# Refining a minibinder against a Sinimarinibacterium DUF1877 family protein

The starting design was a 64-residue minibinder that laid two helices across a loop-rich surface of a DUF1877 family protein from Sinimarinibacterium. All structures and binding outcomes here were computed, not measured.

Target sequence: MIGYDFRLHAGRSMLQGVEYVELQAGAFAQQYWKDDSRYVQASAFALIDRPLREASDYEDVHSTVTLAGEAVKRCCDAWRAAARRIEAGEVLTAVRALGVAHLPLIDGEIGLQAPQVIALLDGLADYFEQAAQTKSACTVVGL

Starting design: SIREKVREQKERIVRDLEKKLEKLERKFKEGKGITEEEFEEAKEKIDERIDRLEDRVEHFLKEQ

Modelled complex:
Amino acid sequence: MIGYDFRLHAGRSMLQGVEYVELQAGAFAQQYWKDDSRYVQASAFALIDRPLREASDYEDVHSTVTLAGEAVKRCCDAWRAAARRIEAGEVLTAVRALGVAHLPLIDGEIGLQAPQVIALLDGLADYFEQAAQTKSACTVVGL
Amino acid sequence: SIREKVREQKERIVRDLEKKLEKLERKFKEGKGITEEEFEEAKEKIDERIDRLEDRVEHFLKEQ
Repeated sequence: MIGYDFRLHAGRSMLQGVEYVELQAGAFAQQYWKDDSRYVQASAFALIDRPLREASDYEDVHSTVTLAGEAVKRCCDAWRAAARRIEAGEVLTAVRALGVAHLPLIDGEIGLQAPQVIALLDGLADYFEQAAQTKSACTVVGL
Repeated sequence: SIREKVREQKERIVRDLEKKLEKLERKFKEGKGITEEEFEEAKEKIDERIDRLEDRVEHFLKEQ
């Protein structure tokens, strides 16, 4: 069984290394690993990044992108919709919306960690919206 | 150990970035929409990313 860390980390103290995507409020100002950032394990983020790829120039976990306005809303709506489908037991539909390839092992992993995945999706949407409201944008800083 | 784990993570990230640069180099050599100047700019950006990764590794290990 492959272990994914689906937590949205609010600080660096609990990170188990450097393979984390960083989320920053505001436009990218050439700063890394800021105090008010959020972090997601890169391998876990890759399983749920389709809304970001559809809303921006994001290609993979090495991409750095900034989203604002309607792009933030579209991405947040997609993450929240997927979270609601997982809550309803519609995991396969959610996985397709999140961009995870249809692999039985990965589908099972998301189902087994459903509470953690739901919390991550909602937390990402909350962070993106708060960042857009307070700093006009949200930046995803890749590896 | 945590030092060994982080070193392995760094090496993996660097390899992935180098693969991206190799793909761009092939596009440049095959004339598929990338100029020599665009390729050199991408190389400089990847070098910067690697420098920042080294800074992140150093910072992380200091906090351990």

On binder helix 1, Lys5, Val6 and Gln9 followed the target loop from Gln16 to Glu19, while Asp16, Leu17 and Lys20 gathered around target His62. On helix 2, Arg49 hydrogen-bonded to the target backbone, Arg52 and Arg56 lay against target Tyr32 and Trp33, and Val57 and Phe60 met target Val18. Every mutation below was made in the binder, on the best design so far.

## 1. Lys5Asn

Lys5, on helix 1, rested against target Gln16 and hydrogen-bonded to its backbone. With Lys5Asn in place, predicted binding was about the same, and lysine stayed. The shorter asparagine made no lasting contact, suggesting that this polar link contributed little.

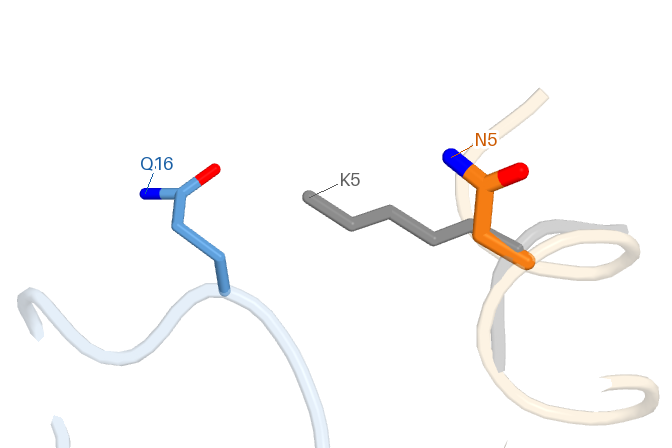
Lys5Asn beside target Gln16, with the old side chain in gray, the new one in orange and the target's residues in blue. Each close-up shows one of several predicted models, with close polar atoms joined by dashes; the text counts only contacts that most of the models share.

## 2. His59Leu

His59, on helix 2, had no consistent contact with the target. All told, the His59Leu variant was predicted to bind more strongly, and it became the best design so far. Leu59 settled against target Trp33, and binder Arg56 gained contact with target Leu143. Leucine probably helped by covering part of the indole ring with a nonpolar surface.

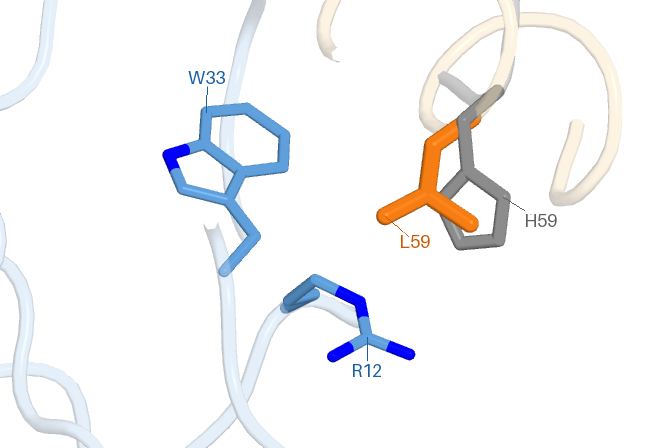
His59Leu with target Arg12 and Trp33.

## 3. Val6Asn

Val6, on helix 1, sat against target Val18. Variant Val6Asn was modelled as a severely compromised binder and was dropped. Asn6 only grazed target Gly17 and Val18, and binder Phe60 also lost Val18, although Gln9 gained a hydrogen bond to the backbone of target Glu19. A polar amide likely disrupted the hydrophobic cluster around the target valine.

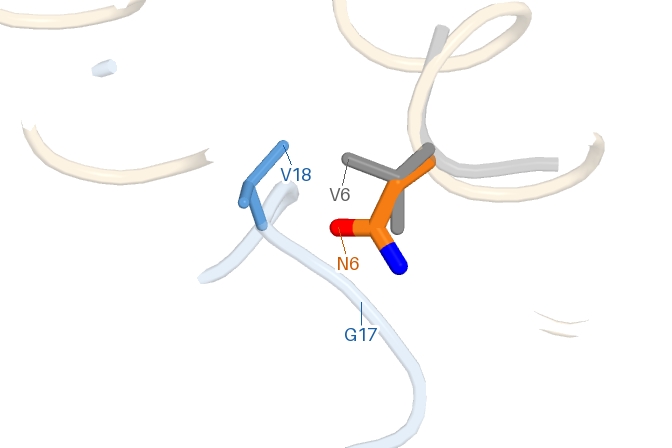
Val6Asn with target Gly17 and Val18.

## 4. Arg56Glu

Arg56, on helix 2, lay against target Tyr32, Trp33 and Leu143. With Arg56Glu, the binder was expected to bind far less tightly, so arginine stayed. Glu56 reached only Trp33. Shorter and negatively charged, it presumably could not replace a long cationic side chain suited to aromatic neighbors.

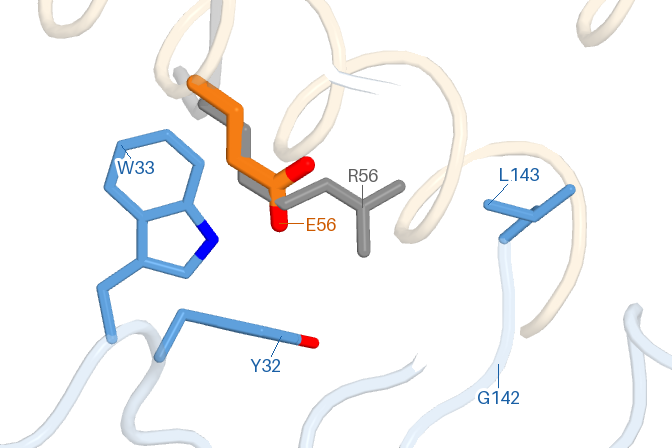
Arg56Glu with target Tyr32, Trp33, Gly142 and Leu143.

## 5. Lys20Met + Leu59Asn

Lys20, on helix 1, formed a salt bridge with target Asp60 and touched His62, while binder Leu59 covered target Trp33. Together, the mutations loosened predicted binding and were discarded. Met20 merely brushed His62, Asn59 had no stable partner, and binder Arg56 and Glu63 lost packing against target Leu143 and Arg12, respectively. The missing salt bridge, the lost cover on Trp33 or both could have been responsible.

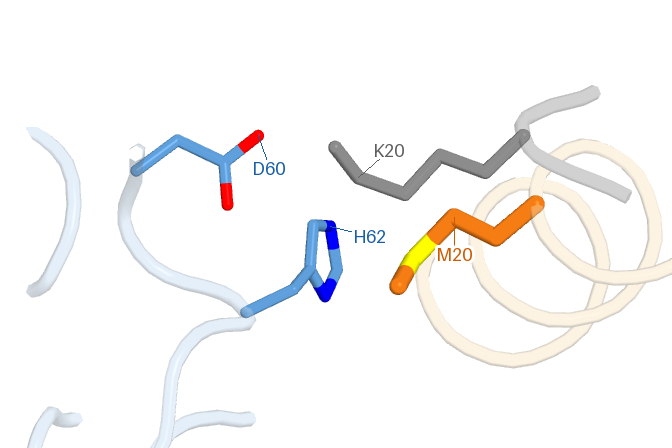
Lys20Met with target Asp60 and His62.

## 6. Ile2Asn

Ile2, near the start of helix 1, only skimmed target Gln16. In the prediction, Ile2Asn left the binder holding less tightly, and it was not kept. Asn2 made no persistent contact. Elsewhere, binder Asp16 and Phe60 gained contacts with target His62 and Gln16, while Arg56 and Glu63 again lost packing. The position may prefer a nonpolar side chain, though the local contacts did not explain these distant shifts.

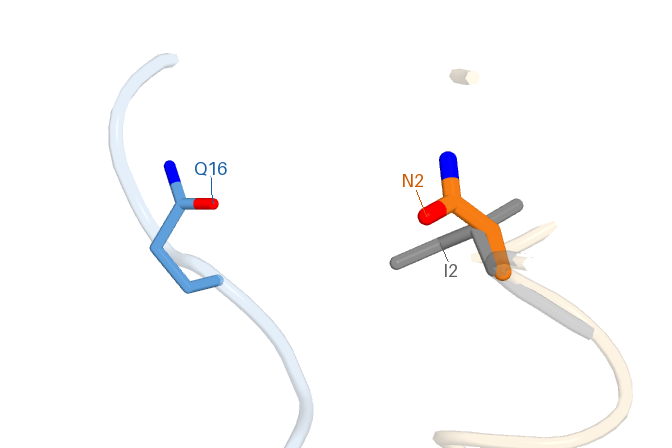
Ile2Asn with target Gln16.

## 7. Gln9Leu + Arg52Lys

Gln9, on helix 1, lay along target Gly17 to Glu19 and hydrogen-bonded to the Val18 backbone; Arg52, on helix 2, touched target Tyr32. With both mutations in place, predicted binding was far worse, and neither was retained. The variant could not be reliably placed on the target. Leucine's side chain cannot make glutamine's hydrogen bond, a plausible cause, but neither mutation was tested alone.

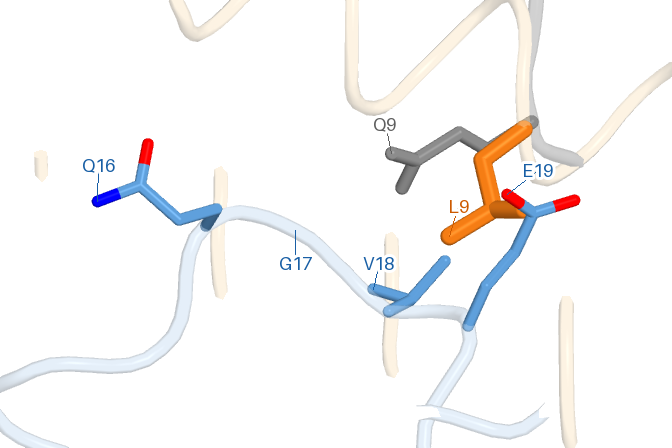
Gln9Leu, overlaid on the earlier design's pose, with target Gln16, Gly17, Val18 and Glu19.

## 8. Ile2Met

Binder Ile2 still made only glancing contact with target Gln16. Overall, the Ile2Met variant was computed to bind more strongly and became the best design so far. Met2 packed against Gln16, and binder Lys5 gained a hydrogen bond to the same residue. Methionine's longer, flexible chain probably reached a surface that neither isoleucine nor asparagine could cover.

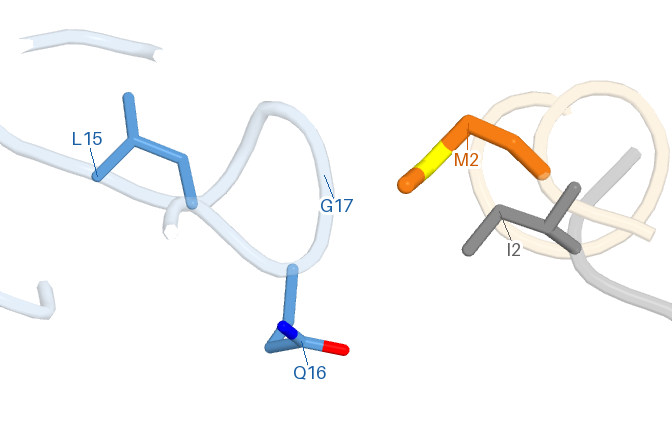
Ile2Met with target Leu15, Gln16 and Gly17.

## 9. Arg49Gln + Glu63Leu

On helix 2, Arg49 touched target His62 and hydrogen-bonded to its backbone, while Glu63 formed a salt bridge with target Arg12. The variant was modelled as an improved binder, and both mutations were carried forward. Gln49 preserved the His62 contacts, and Leu63 lay against target Arg12 and Trp33. Binder Lys45 gained a salt bridge to target Glu59, and Gln9 and Leu59 picked up packing on target Val18 and Trp33, while Phe60 left target Leu15. More nonpolar cover on Trp33 may have helped, but the credit could not be divided between the mutations.

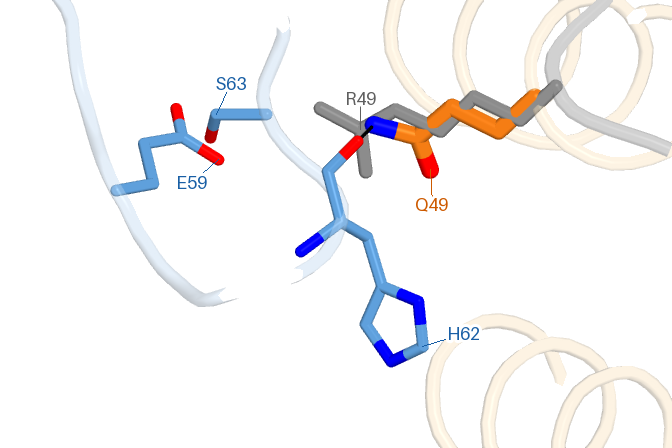
Arg49Gln with target Glu59, His62 and Ser63.

## 10. Leu63Phe

Leu63, at the end of helix 2, touched target Arg12 and Trp33. With Leu63Phe, the binder was expected to bind about as tightly, so leucine remained. Phe63 had the same partners, and its larger ring apparently added nothing that leucine did not already supply.

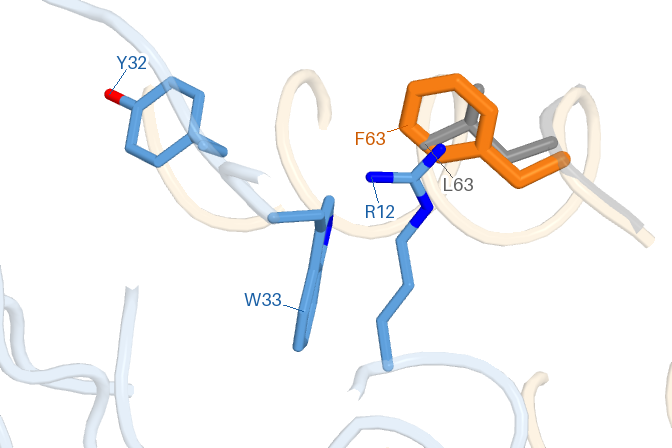
Leu63Phe with target Arg12, Tyr32 and Trp33.

## 11. Leu17Tyr

Leu17, on helix 1, rested on target His62. The Leu17Tyr mutation roughly preserved predicted binding and was not adopted. Tyr17 kept His62, reached target Leu143 and hydrogen-bonded to its backbone, while binder Asp16, Lys20 and Phe60 gained packing. However, binder Lys45 lost its salt bridge, Gln49 its packing on His62, and Arg52 a hydrogen bond to target Thr64. The gains and losses may have cancelled.

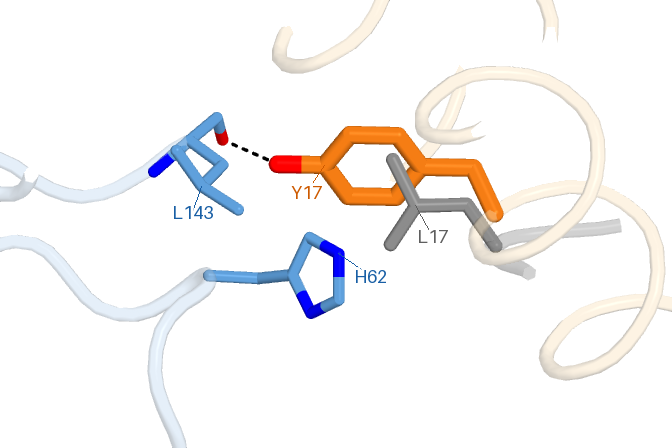
Leu17Tyr with target His62 and Leu143.

## 12. Arg52Tyr + Leu63Met

On helix 2, Arg52 hydrogen-bonded to target Thr64, and Leu63 met target Arg12 and Trp33. The pair was predicted to leave the binder holding far less tightly and was rejected. Tyr52 instead hydrogen-bonded to target Gln30 and leaned on Tyr32, while Met63 kept only target Arg12. Binder Lys45, Gln49 and Arg56 also lost contacts. The bulky tyrosine may have shifted helix 2, but its effect could not be separated from methionine's loss of Trp33.

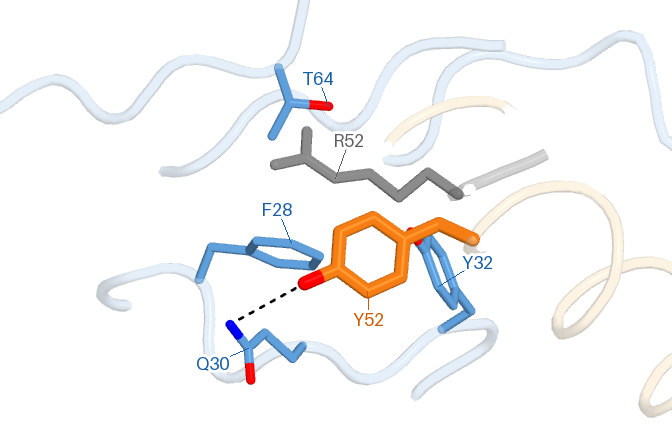
Arg52Tyr with target Phe28, Gln30, Tyr32 and Thr64.

## 13. Glu54Pro

Glu54 sat within helix 2 without a regular target partner. With Glu54Pro in place, predicted binding was far worse, and glutamate stayed. No dependable bound arrangement emerged. Proline lacks the backbone amide hydrogen that a helix needs, so it probably distorted the segment carrying binder Arg56 and Phe60.

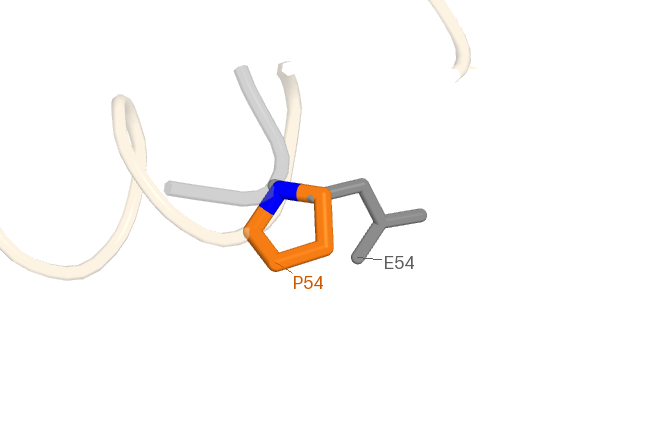
Glu54Pro, overlaid on the earlier design's pose, with no target residue near enough to draw.

## 14. Arg12Gly

The binder's Arg12, on helix 1, formed a salt bridge with target Glu19. On balance, the Arg12Gly variant was predicted to bind much as before, and arginine was retained. The bridge disappeared, as did the hydrogen bond from binder Lys5 to target Gln16. These polar links seemed dispensable, perhaps because water competes for them.

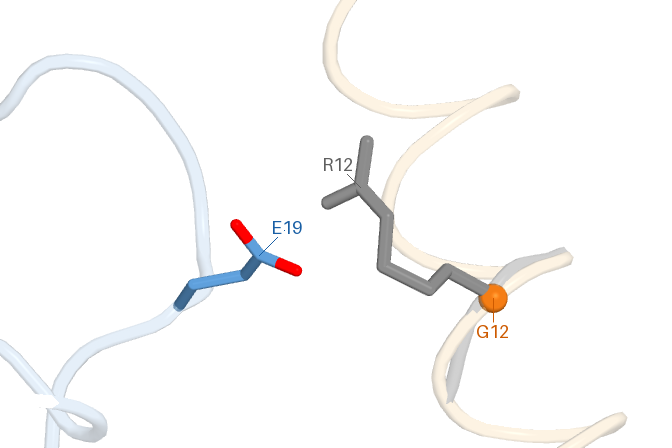
Binder Arg12Gly with target Glu19.

## 15. Arg56Tyr

By now, binder Arg56 hydrogen-bonded to the backbone of target Val18 and Tyr20 and lay against Tyr32, Trp33 and Leu143, with its own backbone bonded to Trp33. Variant Arg56Tyr was modelled as a much poorer binder and was set aside. Its placement on the target was uncertain. Like glutamate, tyrosine probably lacked arginine's combination of reach, positive charge and multiple hydrogen-bond donors.

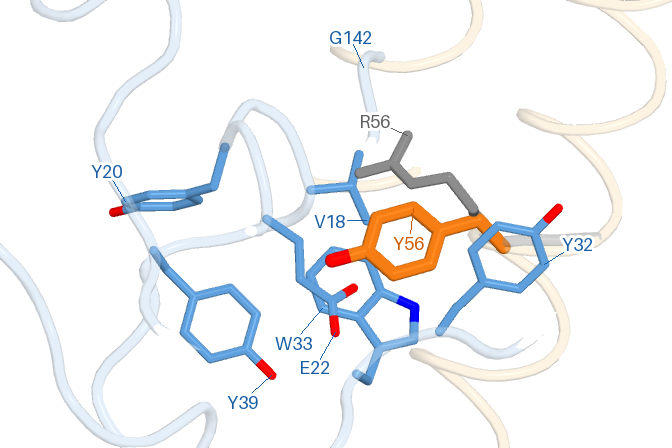
Arg56Tyr, overlaid on the earlier design's pose, with target residues including Val18, Tyr20, Tyr32 and Trp33.

## 16. Leu53Phe + Phe60Ile

On helix 2, Leu53 lightly touched target Leu143, and Phe60 covered target Gly17, Val18 and Trp33. With both mutations, the binder was expected to bind far less tightly, and neither was kept. Phe53 pressed against Val18 and Leu143, while Ile60 held Val18 and Trp33 but lost Gly17. Binder Lys5, Gln9 and Lys45 also lost contacts. Crowding at position 53, removal of the flat ring at 60 or both may have unsettled the fit.

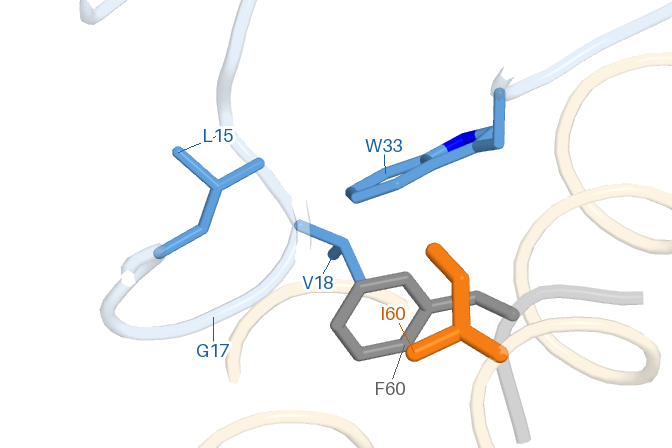
Phe60Ile with target Leu15, Gly17, Val18 and Trp33.

## The final design and what the target wants

The best design overall carried Ile2Met + Arg49Gln + His59Leu + Glu63Leu. It was predicted to bind far better than the start, with a confidently modelled interface.

Final sequence: SMREKVREQKERIVRDLEKKLEKLERKFKEGKGITEEEFEEAKEKIDEQIDRLEDRVELFLKLQ

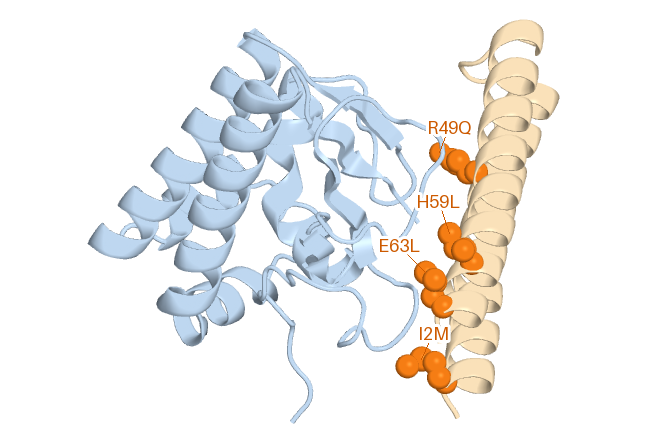
The final complex, with the target in pale blue, the binder in pale orange and the side chains changed from the start as orange spheres.

The predictions favored an interface built around target Val18 and Trp33, with binder Arg56 spanning the two. Near Val18 they favored nonpolar Val6 and, on evidence from paired mutations only, hydrogen-bonding Gln9 and aromatic Phe60. Around Trp33 they favored hydrophobic cover from leucine at 59 and leucine or phenylalanine at 63. Methionine at 2 suited target Gln16. Binder Gln49 and Arg52 supplied hydrogen bonds to target His62 and Thr64, though neither position was varied alone.

Binder positions 5, 12 and 17 tolerated the substitutions tried. The predictions argued against glutamate or tyrosine at 56, a small polar residue at 2 or 6, and proline within helix 2, even at a position that did not contact the target.